Substitutions in a nanobody directed at a DUF4404 family protein

Target, a DUF4404 family protein from Xanthomonadaceae: MNATAALDRQALIDRLDELRNEGAISATEHAELLEHFDSMQRDLREEMARLEPEYSRRLRDDGQPAADHWLTEVAETLGRHYGEATRRLTQRLSAVTGVTH

Starting nanobody: DVQLVESGGGLVQPGGSLRLSCAYSGSTFFIPTIDWYRQAPGKERELVAGIGLLFAGLADSTNYADSVKGRFTISRDSAKNTVYLQMNSLKPEDTAVYYCNARFSFLVVKKDYWGQGTQVTVSS

Predicted starting complex, target first:
Amino acid sequence: MNATAALDRQALIDRLDELRNEGAISATEHAELLEHFDSMQRDLREEMARLEPEYSRRLRDDGQPAADHWLTEVAETLGRHYGEATRRLTQRLSAVTGVTH
Amino acid sequence: DVQLVESGGGLVQPGGSLRLSCAYSGSTFFIPTIDWYRQAPGKERELVAGIGLLFAGLADSTNYADSVKGRFTISRDSAKNTVYLQMNSLKPEDTAVYYCNARFSFLVVKKDYWGQGTQVTVSS
């Protein structure tokens, strides 16, 4: 899957470099955000591998509209999960930055 | 499923301003961008502006068609699930139906979502 994932990683690196250069995040925070992204991508790869056989079964048994709907609902659930995890991390860093001094 | 609803169109004089809204529902985690397109009568639909939705908004990016750079600004309010297009210094050639677009991709499922459009008319 995912040329999109590879492009997202470079875009993230570029943005993290900007934030570091602006002093908005430390070197440690830069590393934490990138590791979070890489861990999330690893977890998504594993989830996709688990989901492919189930999608294939649903495609055979229930037809394409139903299989696609199921996969879309799963994607929405995963998206909420990883989105929340990412927001917690970024909010923690913002709060630390705002509290310093 | 993602639903997109545009609003904010209308009739405005040259030099005027409008702000379009694109309200979206559902998670955008697997939607890499939300884009504004426009289509004038008898013309092909063309990209106006796009916003990349990377990493819960930490790394949002923007891009613009040359014809609107410096006049239009795309932005996002994730708390309201809305993308905005601020259109300033409007010209008659900006007259079109404006559409919001999102492209979902996960495994083999790829879907384009379009709103119904909002009319912008720039006329004396």
């Amino acid at each position: 899957m995912n040329a999109t994932a590879a492009l997202d990683r470079q875009a993230l690196i570029d943005r993290l470099d900007e934030l570091r250069n602006e002093g908005a995040i430390s070197a440690t925070e830069h590393a934490e955000l990138l590791e979070h992204f890489d861990s999330m991508q690893r977890d998504l790869r594993e989830e996709m591998a688990r989901l492919e056989p189930e999608y294939s079964r649903r495609l055979r048994d229930d037809g394409q509209p139903a299989a696609d709907h199921w996969l879309t609902e799963v994607a929405e659930t995963l998206g909420r999960h990883y989105g929340e995890a990412t927001r917690r991390l970024t909010q923690r860093l913002s709060a630390v930055t705002g509290v310093t001094h | 499923d993602v639903q997109l609803v545009e609003s904010g169109g209308g009739l405005v004089q040259p030099g005027g301003s409008l702000r379009l809204s694109c309200a979206y529902s559902g998670s955008t985690f697997f939607i890499p961008t939300i884009d504004w397109y426009r289509q004038a009568p008898g013309k092909e639909r063309e990209l106006v502006a796009g916003i990349g939705l990377l990493f819960a908004g930490l790394a949002d990016s923007t891009n613009y068609a040359d014809s609107v750079k410096g006049r239009f600004t795309i932005s996002r309010d994730s708390a309201k699930n809305t993308v905005y297009l601020q259109m300033n210094s409007l010209k008659p050639e900006d007259t079109a139906v404006y559409y919001c677009n999102a492209r979902f991709s996960f495994l083999v499922v790829k879907k384009d979502y379009w709103g119904q459009g909002t009319q912008v008319t720039v006329s004396s």

The site is a largely hydrophobic, helical surface. Binder F29 and F30 in CDR1 lie against target M40, L44, A75, L78, G79 and Y82. CDR2 covers a patch that includes target L12, R15, F37 and T86, while CDR3 places F104 and F106 around target M48, L71, T72 and A75. Numbering is sequential along each chain and follows no antibody scheme. All structures, and all gains, losses and ties in binding, are computed rather than measured. Each variant is built on and compared with the reference, the best design so far.

Combining L58T with F106M sharply reduces predicted binding. In the reference, binder L58 touches target T90 and makes a backbone hydrogen bond to R15, while binder F106 rests on target M48, L51, L71 and A75. The variant cannot be placed reliably on the target. Loss of hydrophobic bulk is a plausible cause, but neither substitution is isolated.

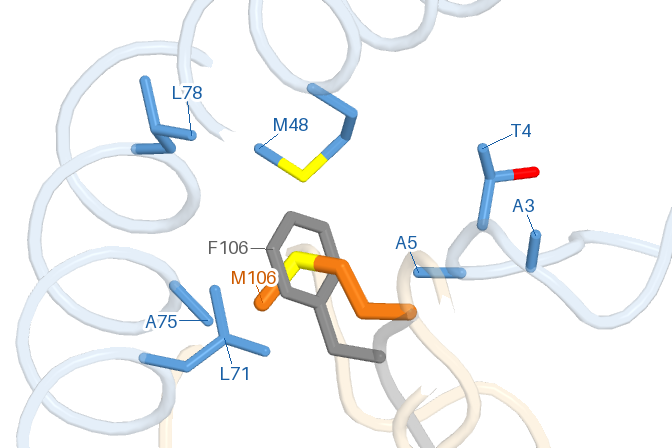
Binder F106M near target M48, L71, A75 and L78, with the old side chain gray, the new one orange and target residues blue. Here and below, any dashes link polar atoms that lie close in one sampled model; the text follows the consensus of the predictions, so the two can differ.

Against the reference, the F55L and V108P variant ranks higher for predicted binding. Binder L55 keeps target L12 and T86 but gives up H36, F37 and M40, and binder F29 loses target L44. Binder P108 meets target Y55 as the valine did. The contacts do not explain the gain, although proline may stiffen CDR3. Both substitutions are carried forward.

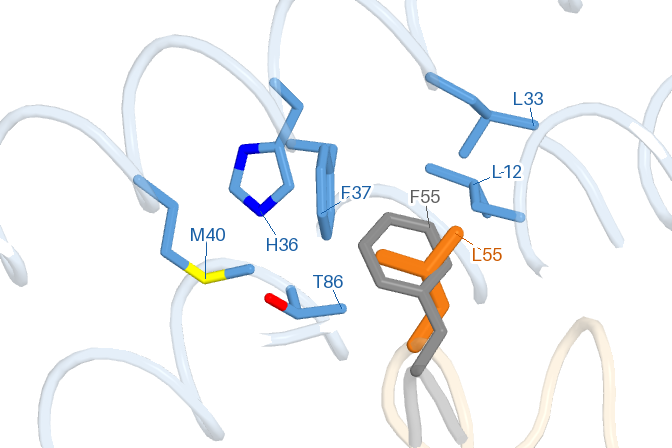
Binder F55L among target L12, H36, F37, M40 and T86.

The L55N and F104Y variant, modelled with the target, is seemingly a far weaker binder. Binder L55 previously met target L12 and T86, and binder F104 met target T72 and A75, but no dependable arrangement now emerges. Either the amide or the added hydroxyl could be costly to bury.

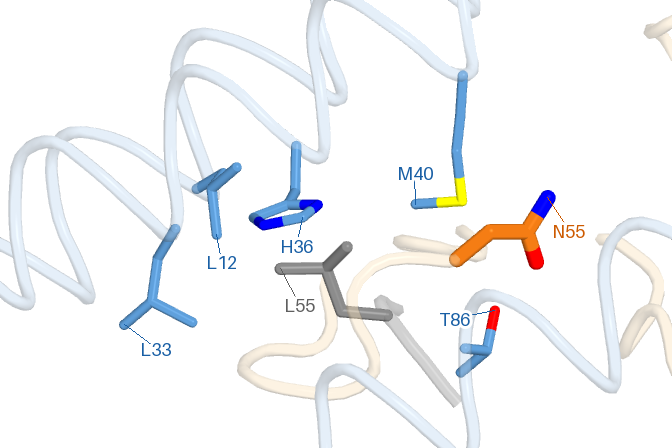
Binder L55N near target L12, M40 and T86.

Introducing P32T and L107P strengthens computed binding. Binder position 32 has no stable target contact before or after. Binder position 107 trades target T4, M48, E52 and L71 for N2, binder F106 gains target L44, and binder D1 approaches the like-charged target E76. A second proline may shape CDR3 so that F106 seats better, though P32T could also contribute. This variant becomes the reference.

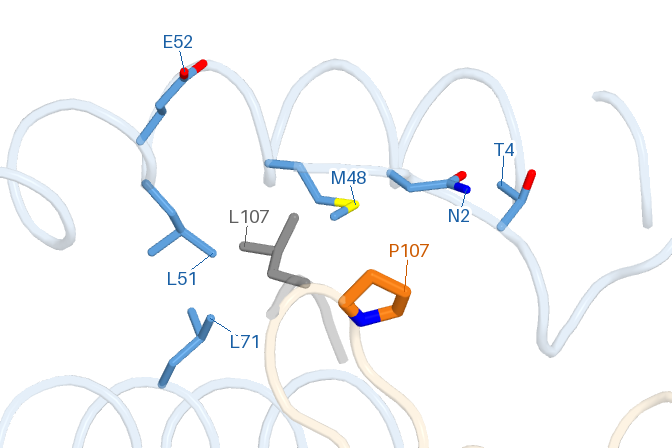
Binder L107P with target N2, T4, M48, E52 and L71.

After L55Y and S105K, predicted affinity roughly holds. Binder Y55 keeps target L12, exchanges T86 for F37 and M40, and hydrogen bonds to the F37 backbone. Binder position 105 stays out of steady contact, while binder D1 loses its hydrogen bond to target E76 and lies near E73 instead. The new contacts bring no net benefit, and the reference stands.

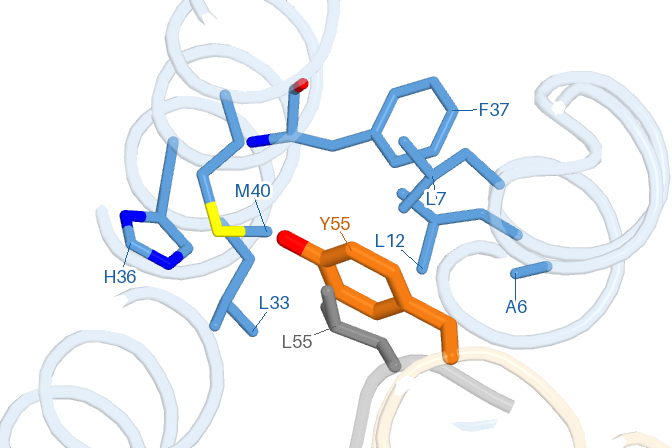
Binder L55Y beside target L12, F37 and M40.

With L58V and F104N, the binder is predicted to bind much less tightly. In the reference, binder L58 now touches target L33, and binder F104 covers target T72 and A75. The variant's placement is too uncertain to assign contacts. Asparagine probably cannot replace the ring's packing, but L58V may share responsibility.

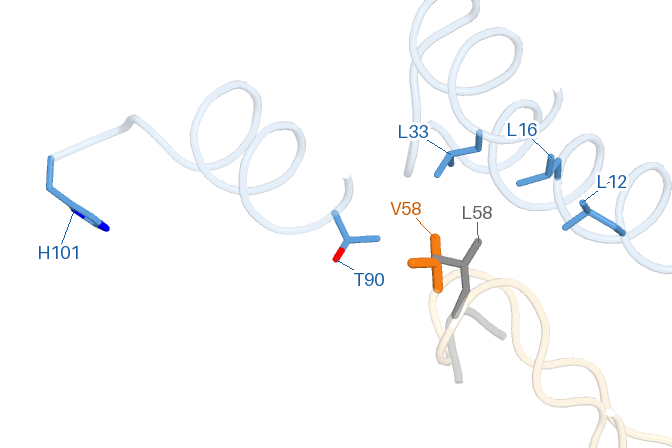
Binder L58V near target L12, L16, L33 and T90.

The effect of A59Q and F106M is to reduce predicted binding. Binder Q59 only grazes target R15, against which the alanine packed. Binder M106 retains target M48, L71 and A75 but loses L44 and L78, and binder F30 also loses target L78. Binder F29 regains target L44, and the hydrogen bond to target E76 passes from binder D1 to S27. A flexible methionine may fill this hydrophobic patch less well than a broad ring.

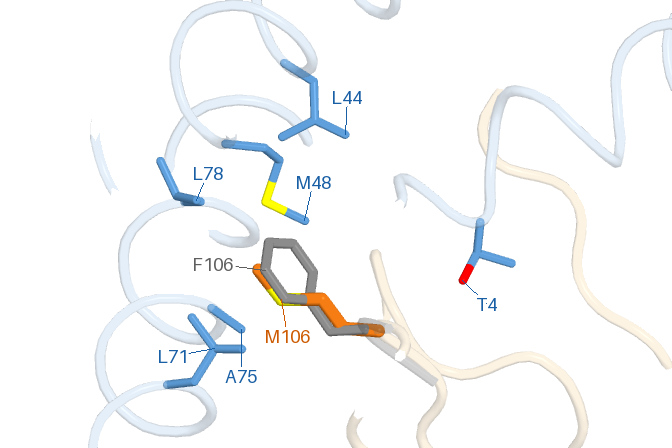
Binder F106M among target L44, M48, L71, A75 and L78.

Compared with the reference, the L54Y and P108M variant ranks about equally for computed binding. Binder position 54 moves from target L12 to A5 and A11. Binder position 108 keeps target Y55 and swaps M1 for E52 and L71. The larger side chains rearrange contacts without a net advantage, and neither is kept.

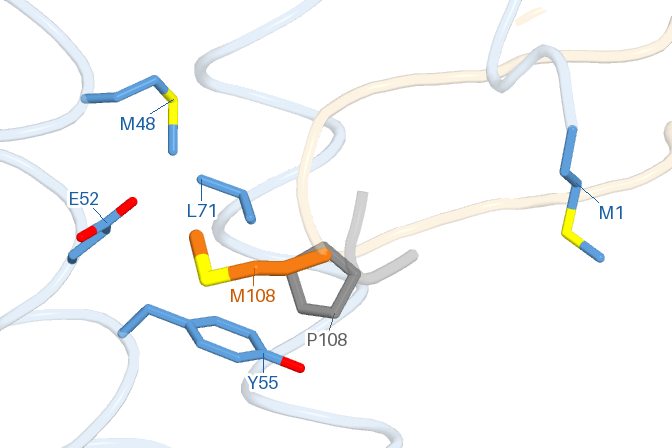
Binder P108M with target M1, E52, Y55 and L71.

In the modelled complex, the L58D and F106L variant seems a much weaker binder. No trustworthy binding geometry replaces the reference contacts of binder L58 with target L33 and of binder F106 with target L44, M48, L71, A75 and L78. A charge at one nonpolar contact and a smaller side chain at the other could both be harmful.

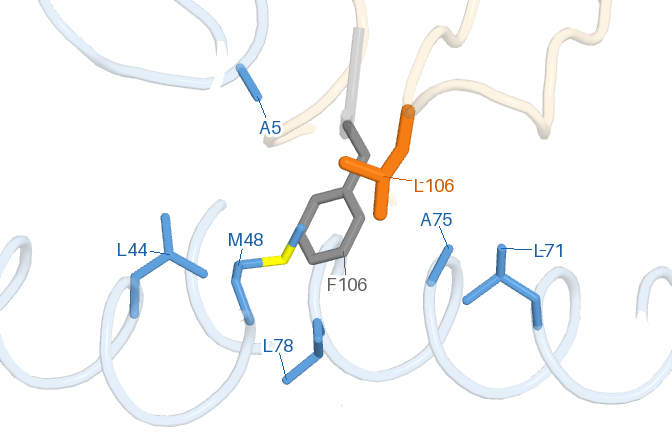
Binder F106L near target L44, M48, L71, A75 and L78.

Together, F29I and A56Y weaken predicted binding. Binder I29 keeps target G79 and Y82 and adds a backbone hydrogen bond with G79, but loses M40. Binder position 56 leaves target T86 for F37, M40 and L44 and hydrogen bonds to Q41. The binder shifts, and its F106 loses target L44, suggesting that the new contacts displace better packing.

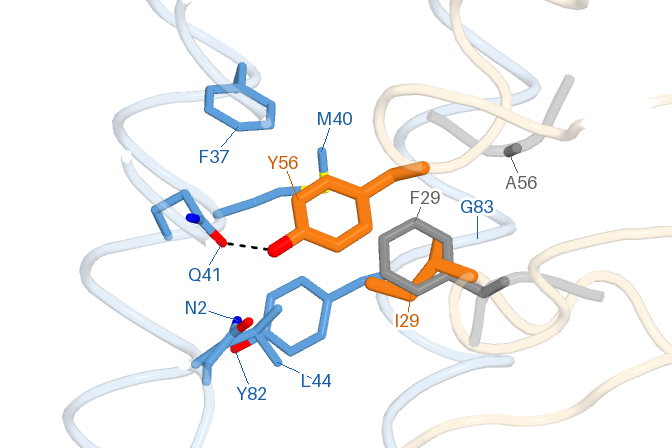
Binder F29I and A56Y with target F37, M40, Q41, L44 and Y82.

As a result of I34M and L54N, predicted affinity increases. Binder position 34 makes no steady target contact in either form, and position 54 goes from packing against target L12 to brushing A5 and A6. Binder S27 takes over from D1 in hydrogen bonding to target E76, and the two acidic residues separate. Relief of that repulsion may help, although it cannot be traced to either substitution. Both enter the reference.

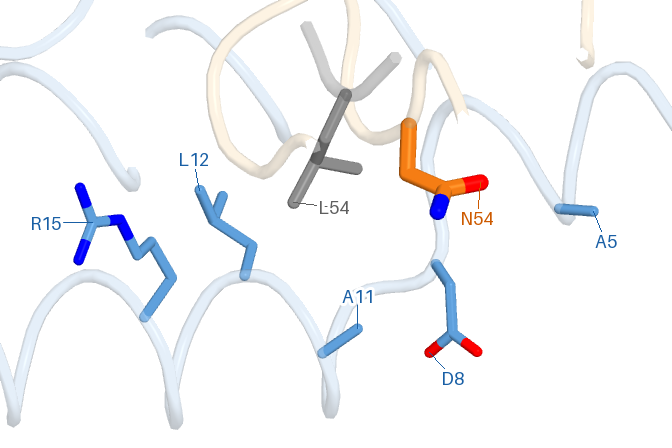
Binder L54N near target A5, D8, A11 and L12.

With N54H and R103K, the modelled binder appears to bind about as tightly. Binder H54 loses the asparagine's faint contact with target A5 and A6, and binder position 103 does not steadily engage the target with either basic residue. The reference is retained.

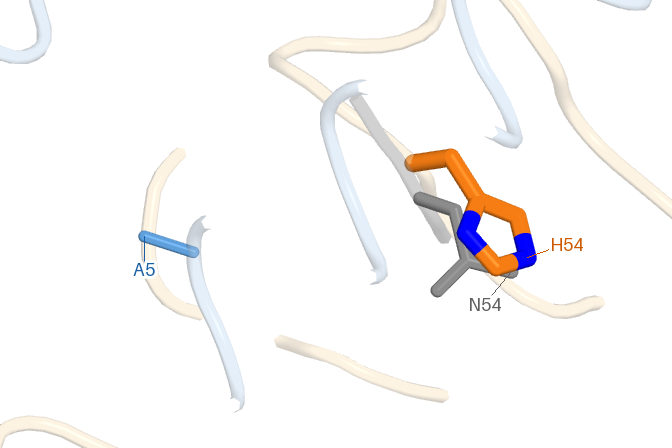
Binder N54H near target A5.

Pairing L53F with R103K leaves predicted binding essentially as it was. Neither binder position has a stable target contact in the reference. Binder F53 just reaches target A6 and binder K103 remains unengaged, so little changes at the interface.

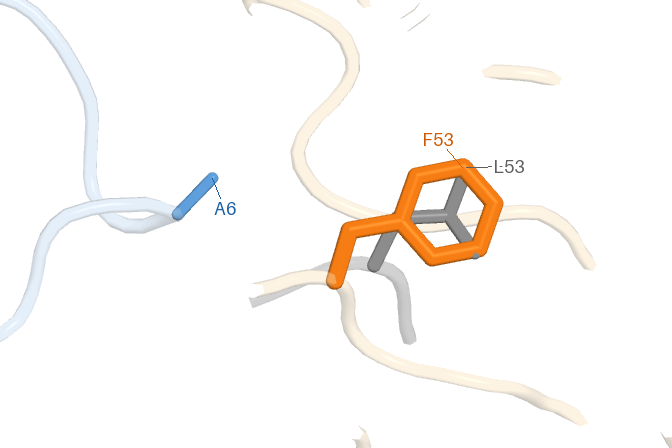
Binder L53F beside target A6.

Set against the reference, the N54H and S105Q variant ranks about level for predicted binding. Binder H54 contacts target A11 in place of A5 and A6, binder Q105 newly skims target A6, and binder Y24 gains a hydrogen bond to target E76. These additions yield no evident advantage and are not carried forward.

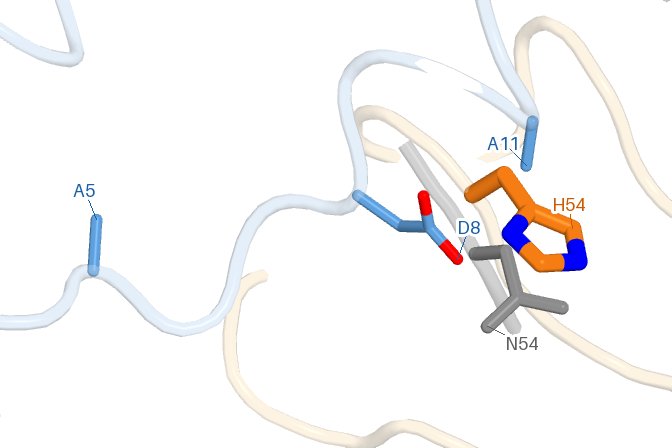
Binder N54H with target A5, D8 and A11.

The G26E and V109E variant is, as modelled, a far weaker binder. In the reference, binder G26 lies at the edge of target E76, and binder V109 packs against target D68 and L71. The variant has no reliable fit. Each glutamate would sit near an acidic target residue, so repulsion is a likely cause, perhaps compounded by lost valine packing.

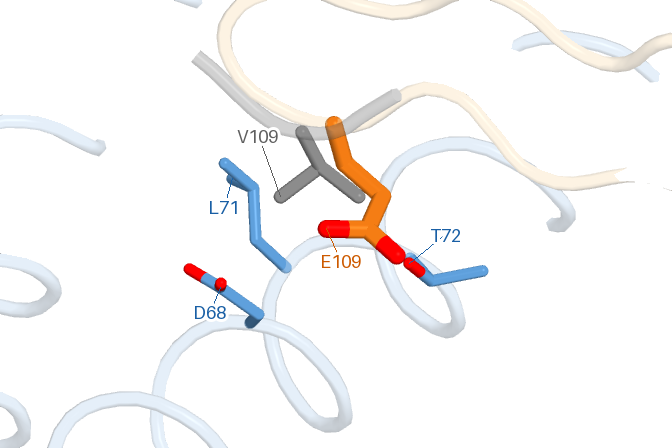
Binder V109E near target D68, L71 and T72.

Placing R103K and S105Q in the binder leaves computed binding about the same. Binder position 103 still lacks a steady partner, the previously unengaged binder position 105 lightly touches target T4, and binder P107 gains target M48. Both substitutions appear tolerated, but the reference stands.

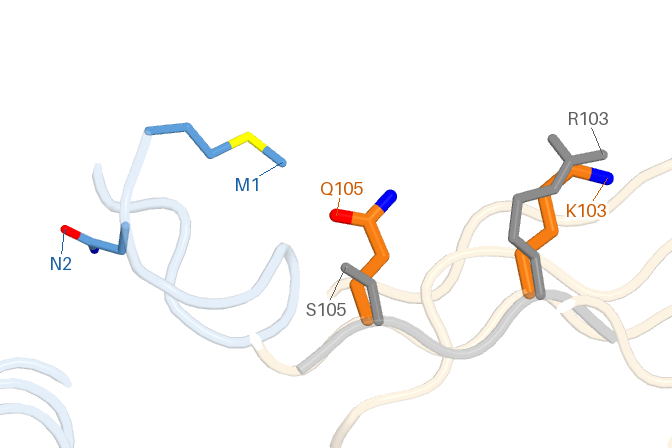
Binder S105Q and R103K with target M1 and N2.

Following T33S and R103K, expected affinity holds. Neither binder position contacts the target consistently before or after these conservative changes. Binder L55 picks up target M40 without a discernible benefit.

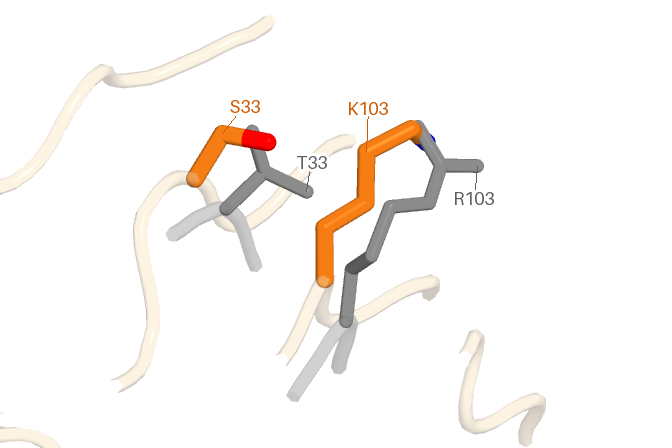
Binder T33S and R103K, with no target residue close enough to be drawn.

With G26Q and K111Q, the binder is predicted to bind less tightly. Binder position 26 stays marginally in touch with target E76 and now also R80, and binder position 111 still grazes target T72. Binder S27, however, loses its hydrogen bond to target E76 and its packing against G79 and R80. Glycine may permit the loop shape that seats S27, which could also bear on G26E, although removing the lysine charge may matter too.

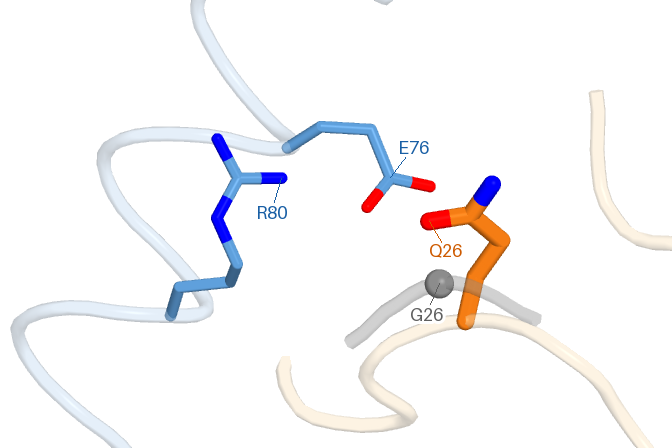
Binder G26Q beside target E76 and R80.

The best design overall carries P32T, I34M, L54N, F55L, L107P and V108P. Its predicted binding is far better than that of the starting nanobody, and its interface is modelled with moderate confidence.

Final sequence: DVQLVESGGGLVQPGGSLRLSCAYSGSTFFITTMDWYRQAPGKERELVAGIGLNLAGLADSTNYADSVKGRFTISRDSAKNTVYLQMNSLKPEDTAVYYCNARFSFPPVKKDYWGQGTQVTVSS

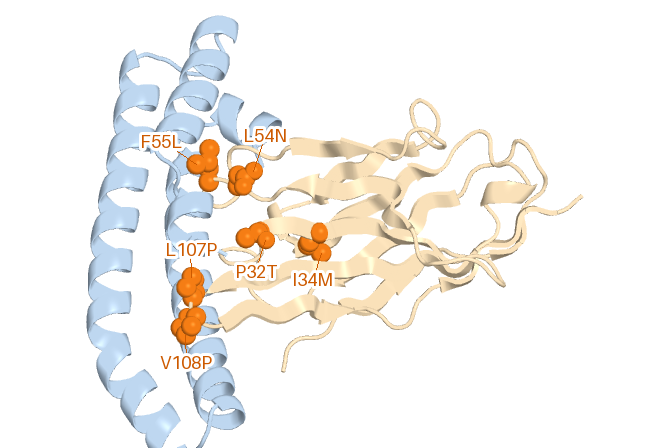
The whole final complex, with the target pale blue, the binder pale orange and side chains that differ from the start as orange spheres.

The predictions favor a binder that presents phenylalanines at positions 29, 30, 104 and 106 to the target's hydrophobic helices, with binder F106 spanning target L44, M48, L51, L71, A75 and L78. Every variant that replaces binder F29, F104 or F106 fares worse, although each carries a second substitution and F30 is untested. Binder L58 is also prudent to keep, but its replacements all coincide with changes to F104 or F106.

Around this core, the predictions favor a nonpolar or aromatic side chain at binder position 55 against target L12, alanines at binder positions 56 and 59, and prolines at 107 and 108, followed by V109 against target D68 and L71. They also favor keeping binder G26 next to S27, which hydrogen bonds to target E76 and G79. Binder positions 33, 53, 54, 103 and 105 tolerate the changes tried. The changes to avoid are acidic residues near target D68 and E76, small polar residues at hydrophobic contacts, and added bulk that shifts the aromatic core, since more contacts alone do not reliably improve predicted binding.